Redesigning a nanobody against cytidine deaminase

The target is a bacterial cytidine deaminase: MDDTELIQAAITEARQNAYAPYSGFRVGAALLCEDGRVFLGANVENAVYGLTMCAERVAVANAVTAGCRSFEALAVVADGPTPCPVCGACRQVLAEFGPETRIIMANIAGEVKKAKLKDLLPTAFTNEQLFNEKR

The starting nanobody, numbered sequentially rather than by an antibody scheme, is: QVQLQESGGGLVQAGGSLRLSCAASGSSVSTSLMTWYRQAPGKQREWVATMFLNGDALYASSVEGRFTLSRDNAKNTVYLQMNSLKPEDTAVYYCNLDDGRGAYWGQGTQVTVSS

Computed backbone of the complex, before any changes:
Amino acid sequence: MDDTELIQAAITEARQNAYAPYSGFRVGAALLCEDGRVFLGANVENAVYGLTMCAERVAVANAVTAGCRSFEALAVVADGPTPCPVCGACRQVLAEFGPETRIIMANIAGEVKKAKLKDLLPTAFTNEQLFNEKR
Amino acid sequence: QVQLQESGGGLVQAGGSLRLSCAASGSSVSTSLMTWYRQAPGKQREWVATMFLNGDALYASSVEGRFTLSRDNAKNTVYLQMNSLKPEDTAVYYCNLDDGRGAYWGQGTQVTVSS
């Protein structure tokens, strides 16, 4: 699956199902596993502020539940006029599964930015740090 | 209320061309995400092409280079120009409009490509 099809899945199939009654800001995510499967996520807002789930994290949870722990790419698309940045918490969540994941950030206006996760969070805390610290 | 009317389908020989239209009322194509899907008998609905708000388009790999999206804001209409048609392009083609408050579907237009 190429980046175009991944962006499309994030825009239409994921984003259209977002639950964003408080902000009106819908975000969709499409996560491509190394085995070719795609897992969707959309933001799920909550009146209790700390319980809101970002689209990226929902997509990761769906993938892991289905037995996928190796990610090739993630597309994130939002309603706003600028490309949807992956927040710092979601960068850390993704970093757990490796630094080479391709990140595609887009908006519905037609702007697209691409980066590797390692370039967005170059000194992320990872399981390598935990394993190296254990002697 | 938002309504979409697809037209321009029909029977065409392989190698031929068709232009589909999606005329919208109740919402503006210029401020909406416009998508074409297709569904062949016995198959799942398949994404074909999406036009961003800025007028740029994405295409499925199966149609890229052969299909072109365009829009006419004055007529509130989106077009799908389909060239070099193949029998596997045979399907009902559906237009989708997403204006940020909802997503709306047309009834579809049949495209049949004979060999």

All structures and binding effects described here, however plausible, are computed rather than measured.

The first design makes the swap L58F in the binder's CDR2, where the leucine rests against the target's T4. The swap is predicted to destabilize the complex. The variant has no reliable docked position, perhaps because a rigid aromatic ring fits poorly against this part of the target's helix. The starting sequence remains the baseline.

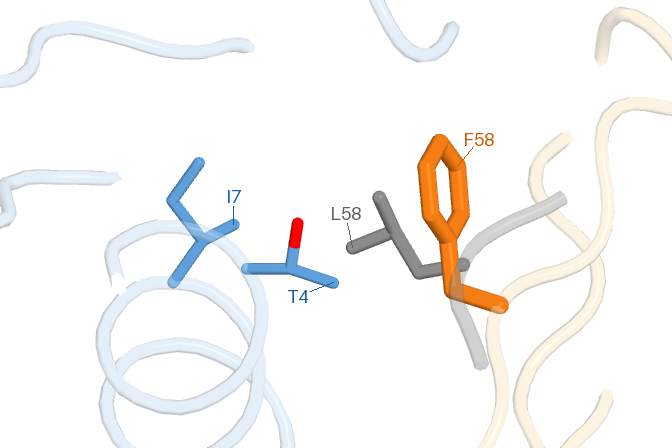
L58F is shown near the target's T4 and I7, with the old side chain gray, the new one orange and target residues blue. In every panel, a dashed line is a polar contact in that particular model; a bond that most other predictions lack is treated as absent in the text.

N54Y changes a CDR2 asparagine that lies against the target's A109 and hydrogen-bonds to its backbone through both main chain and side chain. The prediction is a far worse binder. No trustworthy pose emerges; tyrosine is probably too bulky for such a close approach to the target's loop.

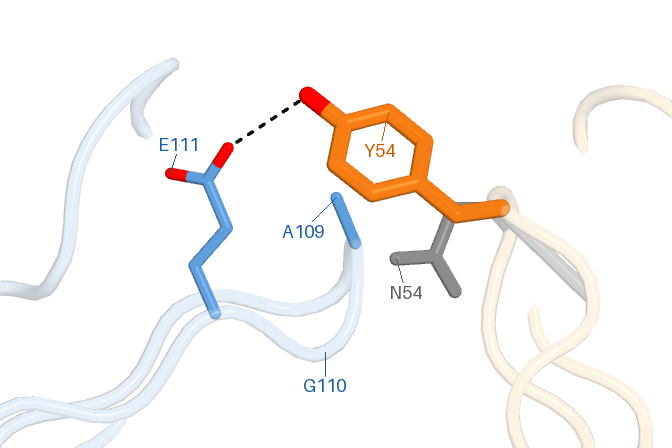
N54Y is shown beside target residues A109, G110 and E111.

F52N/D98L alters both CDR2 and CDR3. The binder's F52 covers target residues I11, I108, A109 and G110, while D98 forms salt bridges with the target's R15 and R26 and a hydrogen bond to its Q16. Computed against the baseline, the design is strongly negative for binding. Its placement is uncertain. Either the lost nonpolar cover or the lost charge could be responsible.

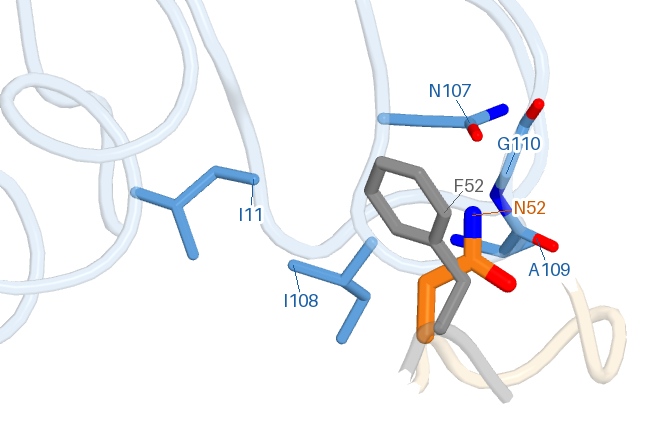
F52N, laid onto the earlier pose, is shown with the target's I11 and N107 to G110.

L33S replaces a CDR1 leucine that touches the target's I11. The modelled complex is greatly destabilized. With no dependable pose, the reason must be inferred: small, polar serine probably leaves a hydrophobic patch uncovered.

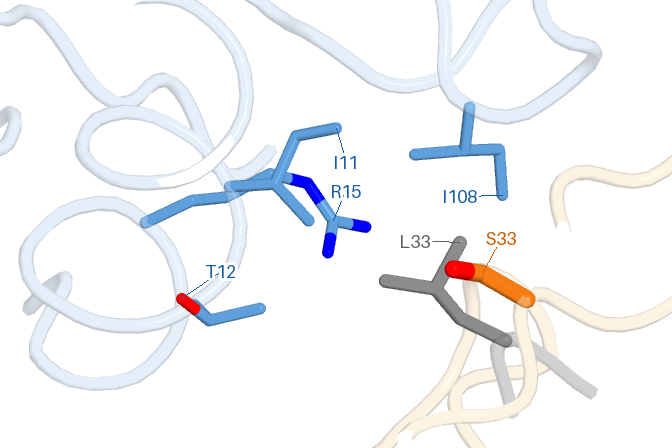
L33S is shown with target residues I11, T12, R15 and I108.

L58I returns to the binder leucine beside the target's T4. This is predicted to be a better binder, and it becomes the baseline. Isoleucine touches the same residue, so the contacts do not explain the gain. Its branching, closer to the backbone, may suit the helix surface while preserving size and hydrophobicity.

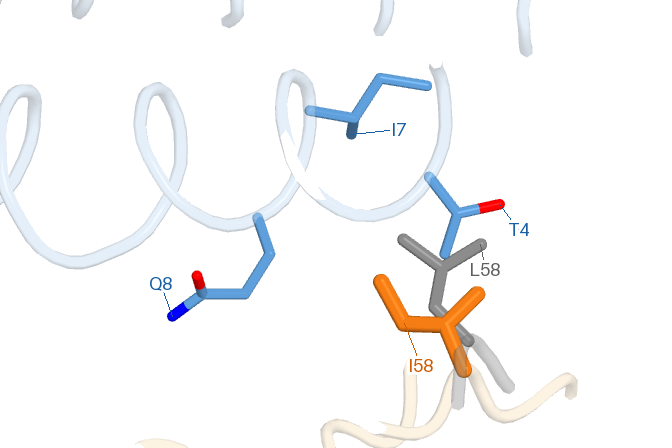
L58I is shown with target residues T4, I7 and Q8.

T35V/D98Y changes CDR1's T35, which only grazes the target's T12, and the aspartate that pairs with the target's R15 and R26. The computed effect on binding is negative. The binder cannot be placed with confidence. Neutral tyrosine cannot form the salt bridges, a plausible cause, although the valine may also contribute.

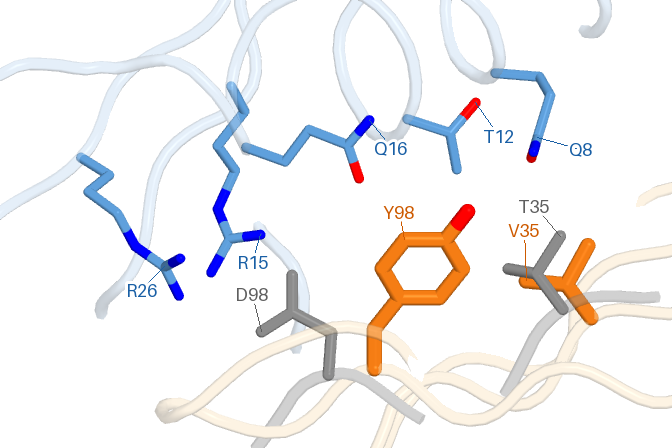
T35V/D98Y is shown with target residues Q8, T12, R15, Q16 and R26.

F52I/N54W replaces the binder's ring over target residues I11, A109 and G110, along with the asparagine bonded to A109. The pair is predicted to destabilize the complex severely. No convincing arrangement results. Isoleucine may cover too little surface, and tryptophan, like tyrosine before it, may crowd position 54.

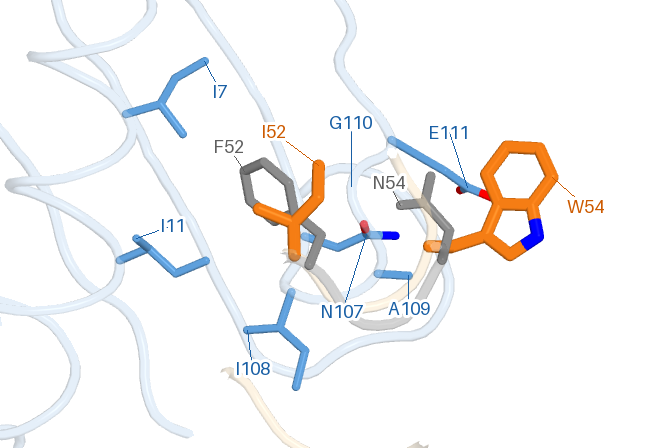
F52I/N54W, laid onto the earlier pose, is shown with the target's I7, I11 and N107 to E111.

In L53W/R101D, CDR2's L53 starts out against the target's I108, their backbones hydrogen-bonded, while CDR3's R101 just brushes the target's R26. The expected result is a worse binder. Its pose is unresolved. A large indole might disturb the backbone pairing, but the effect cannot be separated from the charge reversal at 101.

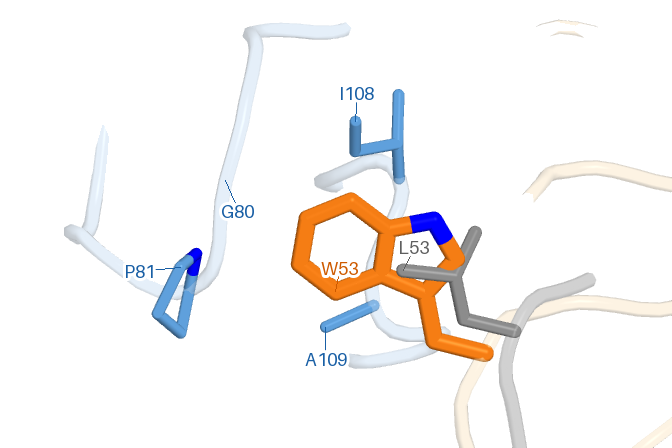
L53W is shown with target residues G80, P81, I108 and A109.

D98E/G100Q lengthens the CDR3 acid that engages the target's R15, R26 and Q16, and replaces a glycine in faint contact with the target's R15, R26 and D79. The computed outcome is positive for binding, and both swaps enter the baseline. E98 keeps the salt bridges and hydrogen bond and now also lies against Q16, whereas Q100 makes no lasting contact. Elsewhere, the binder's L33 shifts from I11 to I108 and its T50 gains a hydrogen bond to Q8, while its Y37 and N96 lose theirs to T12 and Q16. Greater reach with the same charge is a reasonable explanation, though neither swap is tested alone.

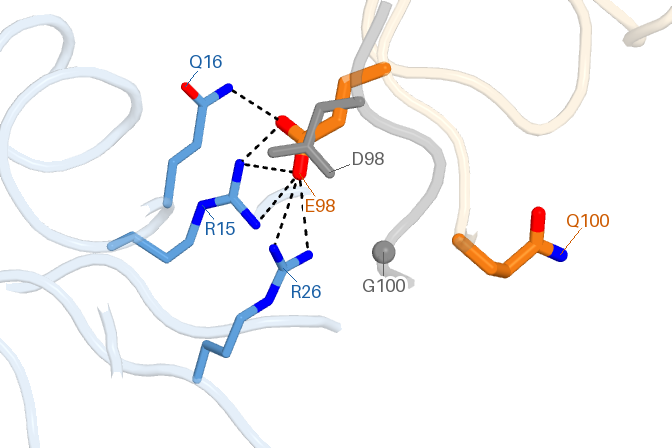
D98E/G100Q is shown with target residues R15, Q16 and R26.

Y59H changes a CDR2 tyrosine that scarcely meets the target's T4. The predicted stability of the complex is about unchanged, so the baseline keeps tyrosine. H59 hydrogen-bonds to T4 through its main chain, an interaction that needs no particular side chain.

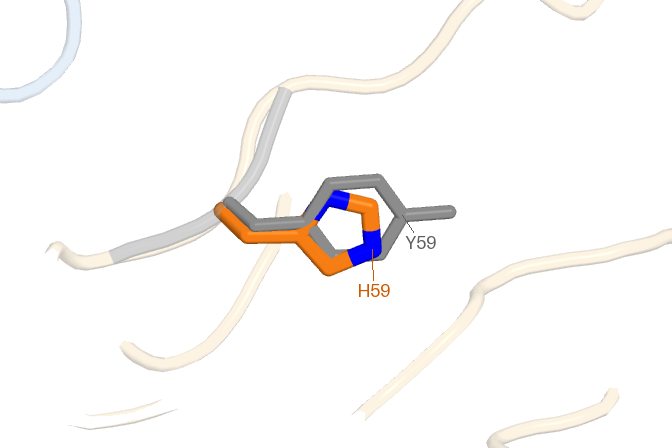
Y59H is shown, with no target residue close enough to draw.

T35S trims the CDR1 threonine, now in marginal contact with the target's Q8. Little change in binding is predicted, and the swap is not kept. Serine is equally peripheral. The binder's Y37 gains hydrogen bonds to the target's Q8 and T12, and its I58 reaches I7, yet these additions bring no clear benefit.

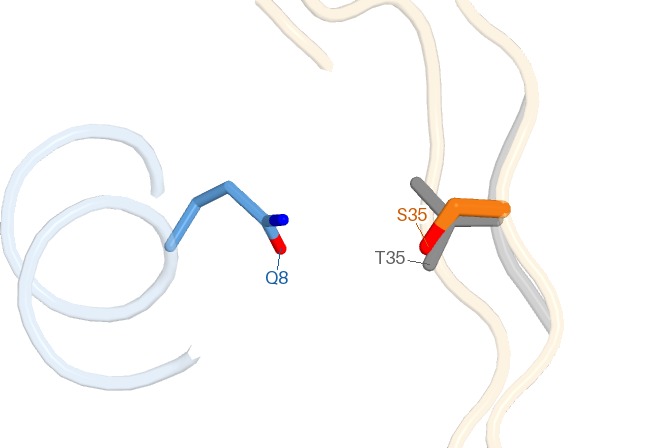
T35S is shown beside the target's Q8.

N54Q/D56N changes the asparagine bonded to the target's A109 and a nearby CDR2 aspartate that skims the target's G110. Relative to the baseline, the computed effect is positive for binding, and both swaps are carried forward. Q54 loses the side-chain hydrogen bond but keeps its backbone pairing and packing with A109. N56 settles against G110 and hydrogen-bonds to its backbone, and the binder's I58 gains contact with I7. An amide can donate a hydrogen bond where a carboxylate cannot, which may explain the gain, but the credit belongs to the pair.

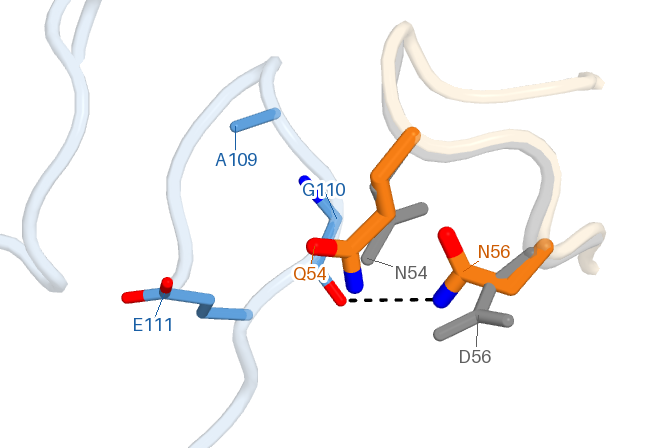
N54Q/D56N is shown with target residues A109, G110 and E111.

Y59F removes the hydroxyl from the binder's Y59, whose main chain now hydrogen-bonds to the target's T4. The modelled complex is about as stable as before, and tyrosine stays. F59 makes the same bond, suggesting that the hydroxyl matters little.

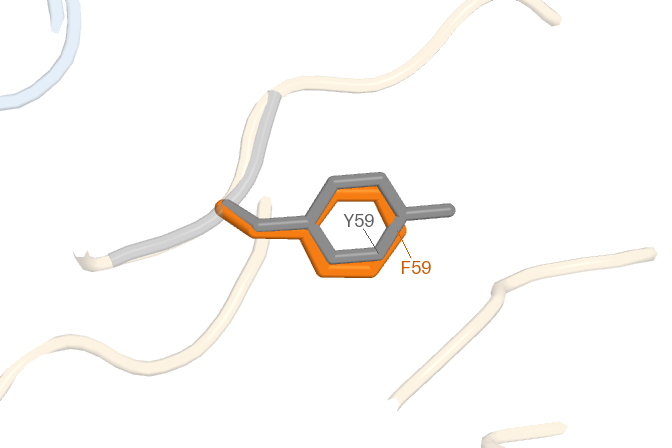
Y59F is shown without target residues, none being near enough to draw.

F52V/L53Y changes adjacent binder residues, the first spanning the target's I11 and I108 to G110, the second paired with I108. The design is predicted to bind far worse. It finds no credible pose. Shrinking one side chain while enlarging its neighbor probably spoils the fit to the target's loop.

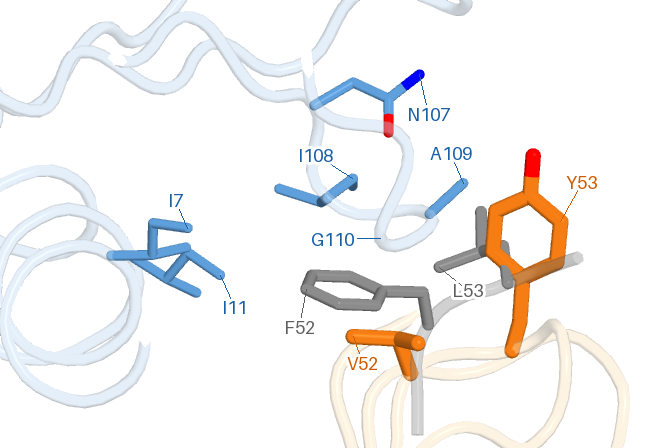
F52V/L53Y is shown with the target's I7, I11 and N107 to G110.

F52Y/Y59W adds a hydroxyl to that same binder phenylalanine and enlarges the residue whose backbone bonds to the target's T4. The computed outcome is strongly negative for binding. The docking is again uncertain. Burying a hydroxyl on a nonpolar patch could be costly, but tryptophan may also exceed the room at 59.

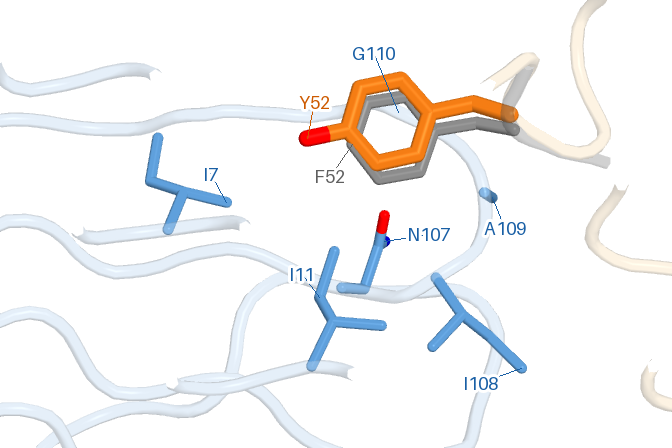
F52Y is shown with the target's I7, I11 and N107 to G110.

N56Y replaces the binder amide that touches the target's G110 and bonds to its backbone. The swap is predicted to destabilize the complex greatly. No reliable pose remains. Tyrosine probably cannot reproduce that short-range hydrogen bond and may push the loops apart.

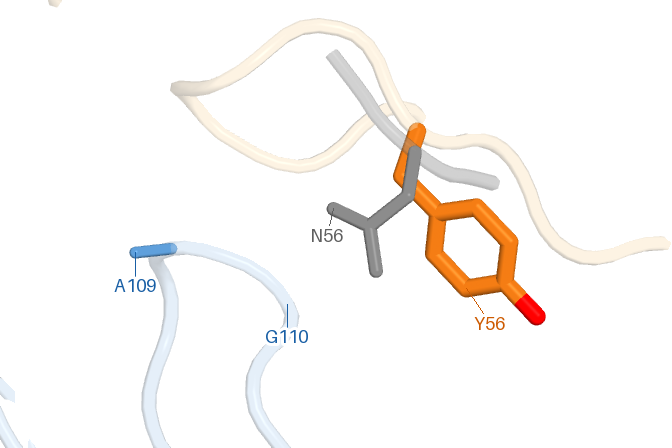
N56Y is shown with target residues A109 and G110.

L53E/I58T makes two aliphatic binder residues polar: L53, paired with the target's I108, and I58, resting on the target's T4 and I7. The prediction is a far worse binder. E53 has no steady contact, and T58 keeps T4 but loses I7. The binder also loses L33's contact with I108, W47's hydrogen bond to Q8 and Q54's backbone pairing with A109. Reduced hydrophobic contact seems to loosen the wider interface, though each swap's share is unknown.

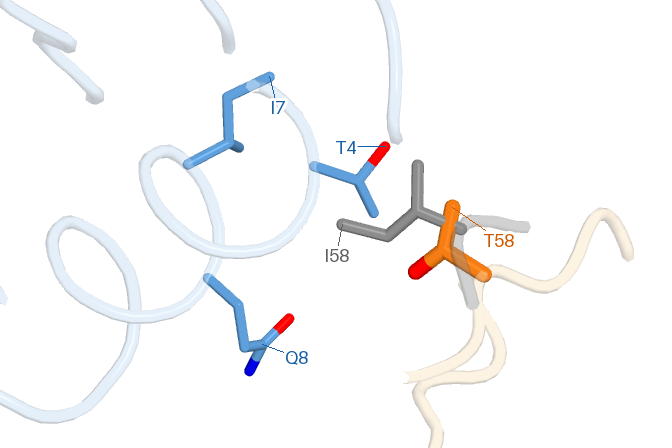
I58T is shown with target residues T4, I7 and Q8.

The best design carries N54Q/D56N/L58I/D98E/G100Q. It is predicted to bind far better than the start, although its modelled interface is only moderately certain. Its sequence is: QVQLQESGGGLVQAGGSLRLSCAASGSSVSTSLMTWYRQAPGKQREWVATMFLQGNAIYASSVEGRFTLSRDNAKNTVYLQMNSLKPEDTAVYYCNLEDQRGAYWGQGTQVTVSS

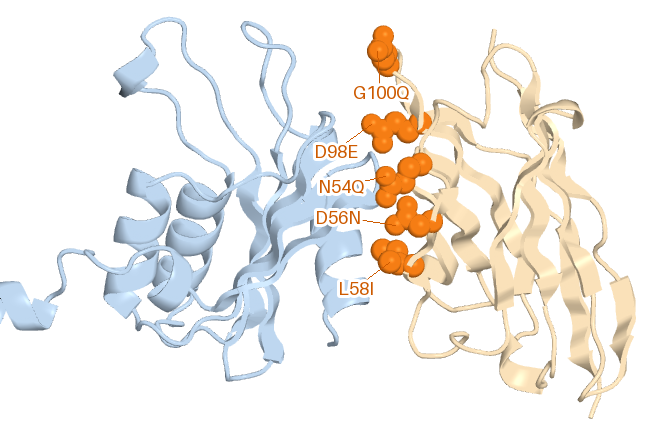
The whole final complex is shown with the target pale blue, the binder pale orange and the side chains that differ from the start as orange spheres.

On this target, the predictions favor a binder that covers the patch around I11 and I108 with nonpolar side chains and follows the backbone of I108 to G110 closely. The binder's L33, F52 and L53 supply the cover, and positions 53 and 54 pair with the target's main chain. Modest amides suit 54 and 56, with glutamine and asparagine the favored combination. Every design that replaces F52 or L53 is predicted to bind worse, though each carries a second swap.

Along the target's helix, the predictions favor isoleucine at binder position 58, against T4 and I7. In the final model the binder's W47 lies along T4, E5 and Q8, with hydrogen bonds from W47 and T50 to Q8, Y37 to T12 and S61 to E5; these binder positions are never varied. Facing the target's R15, R26 and Q16, an acid is preferred at 98, best as glutamate accompanied by Q100. Serine at 35 and histidine or phenylalanine at 59 make little difference. The predictions argue against aromatic rings at 54, 56 and 58, against polar replacements for the hydrophobic contacts, and, less directly, against removing the charge at 98.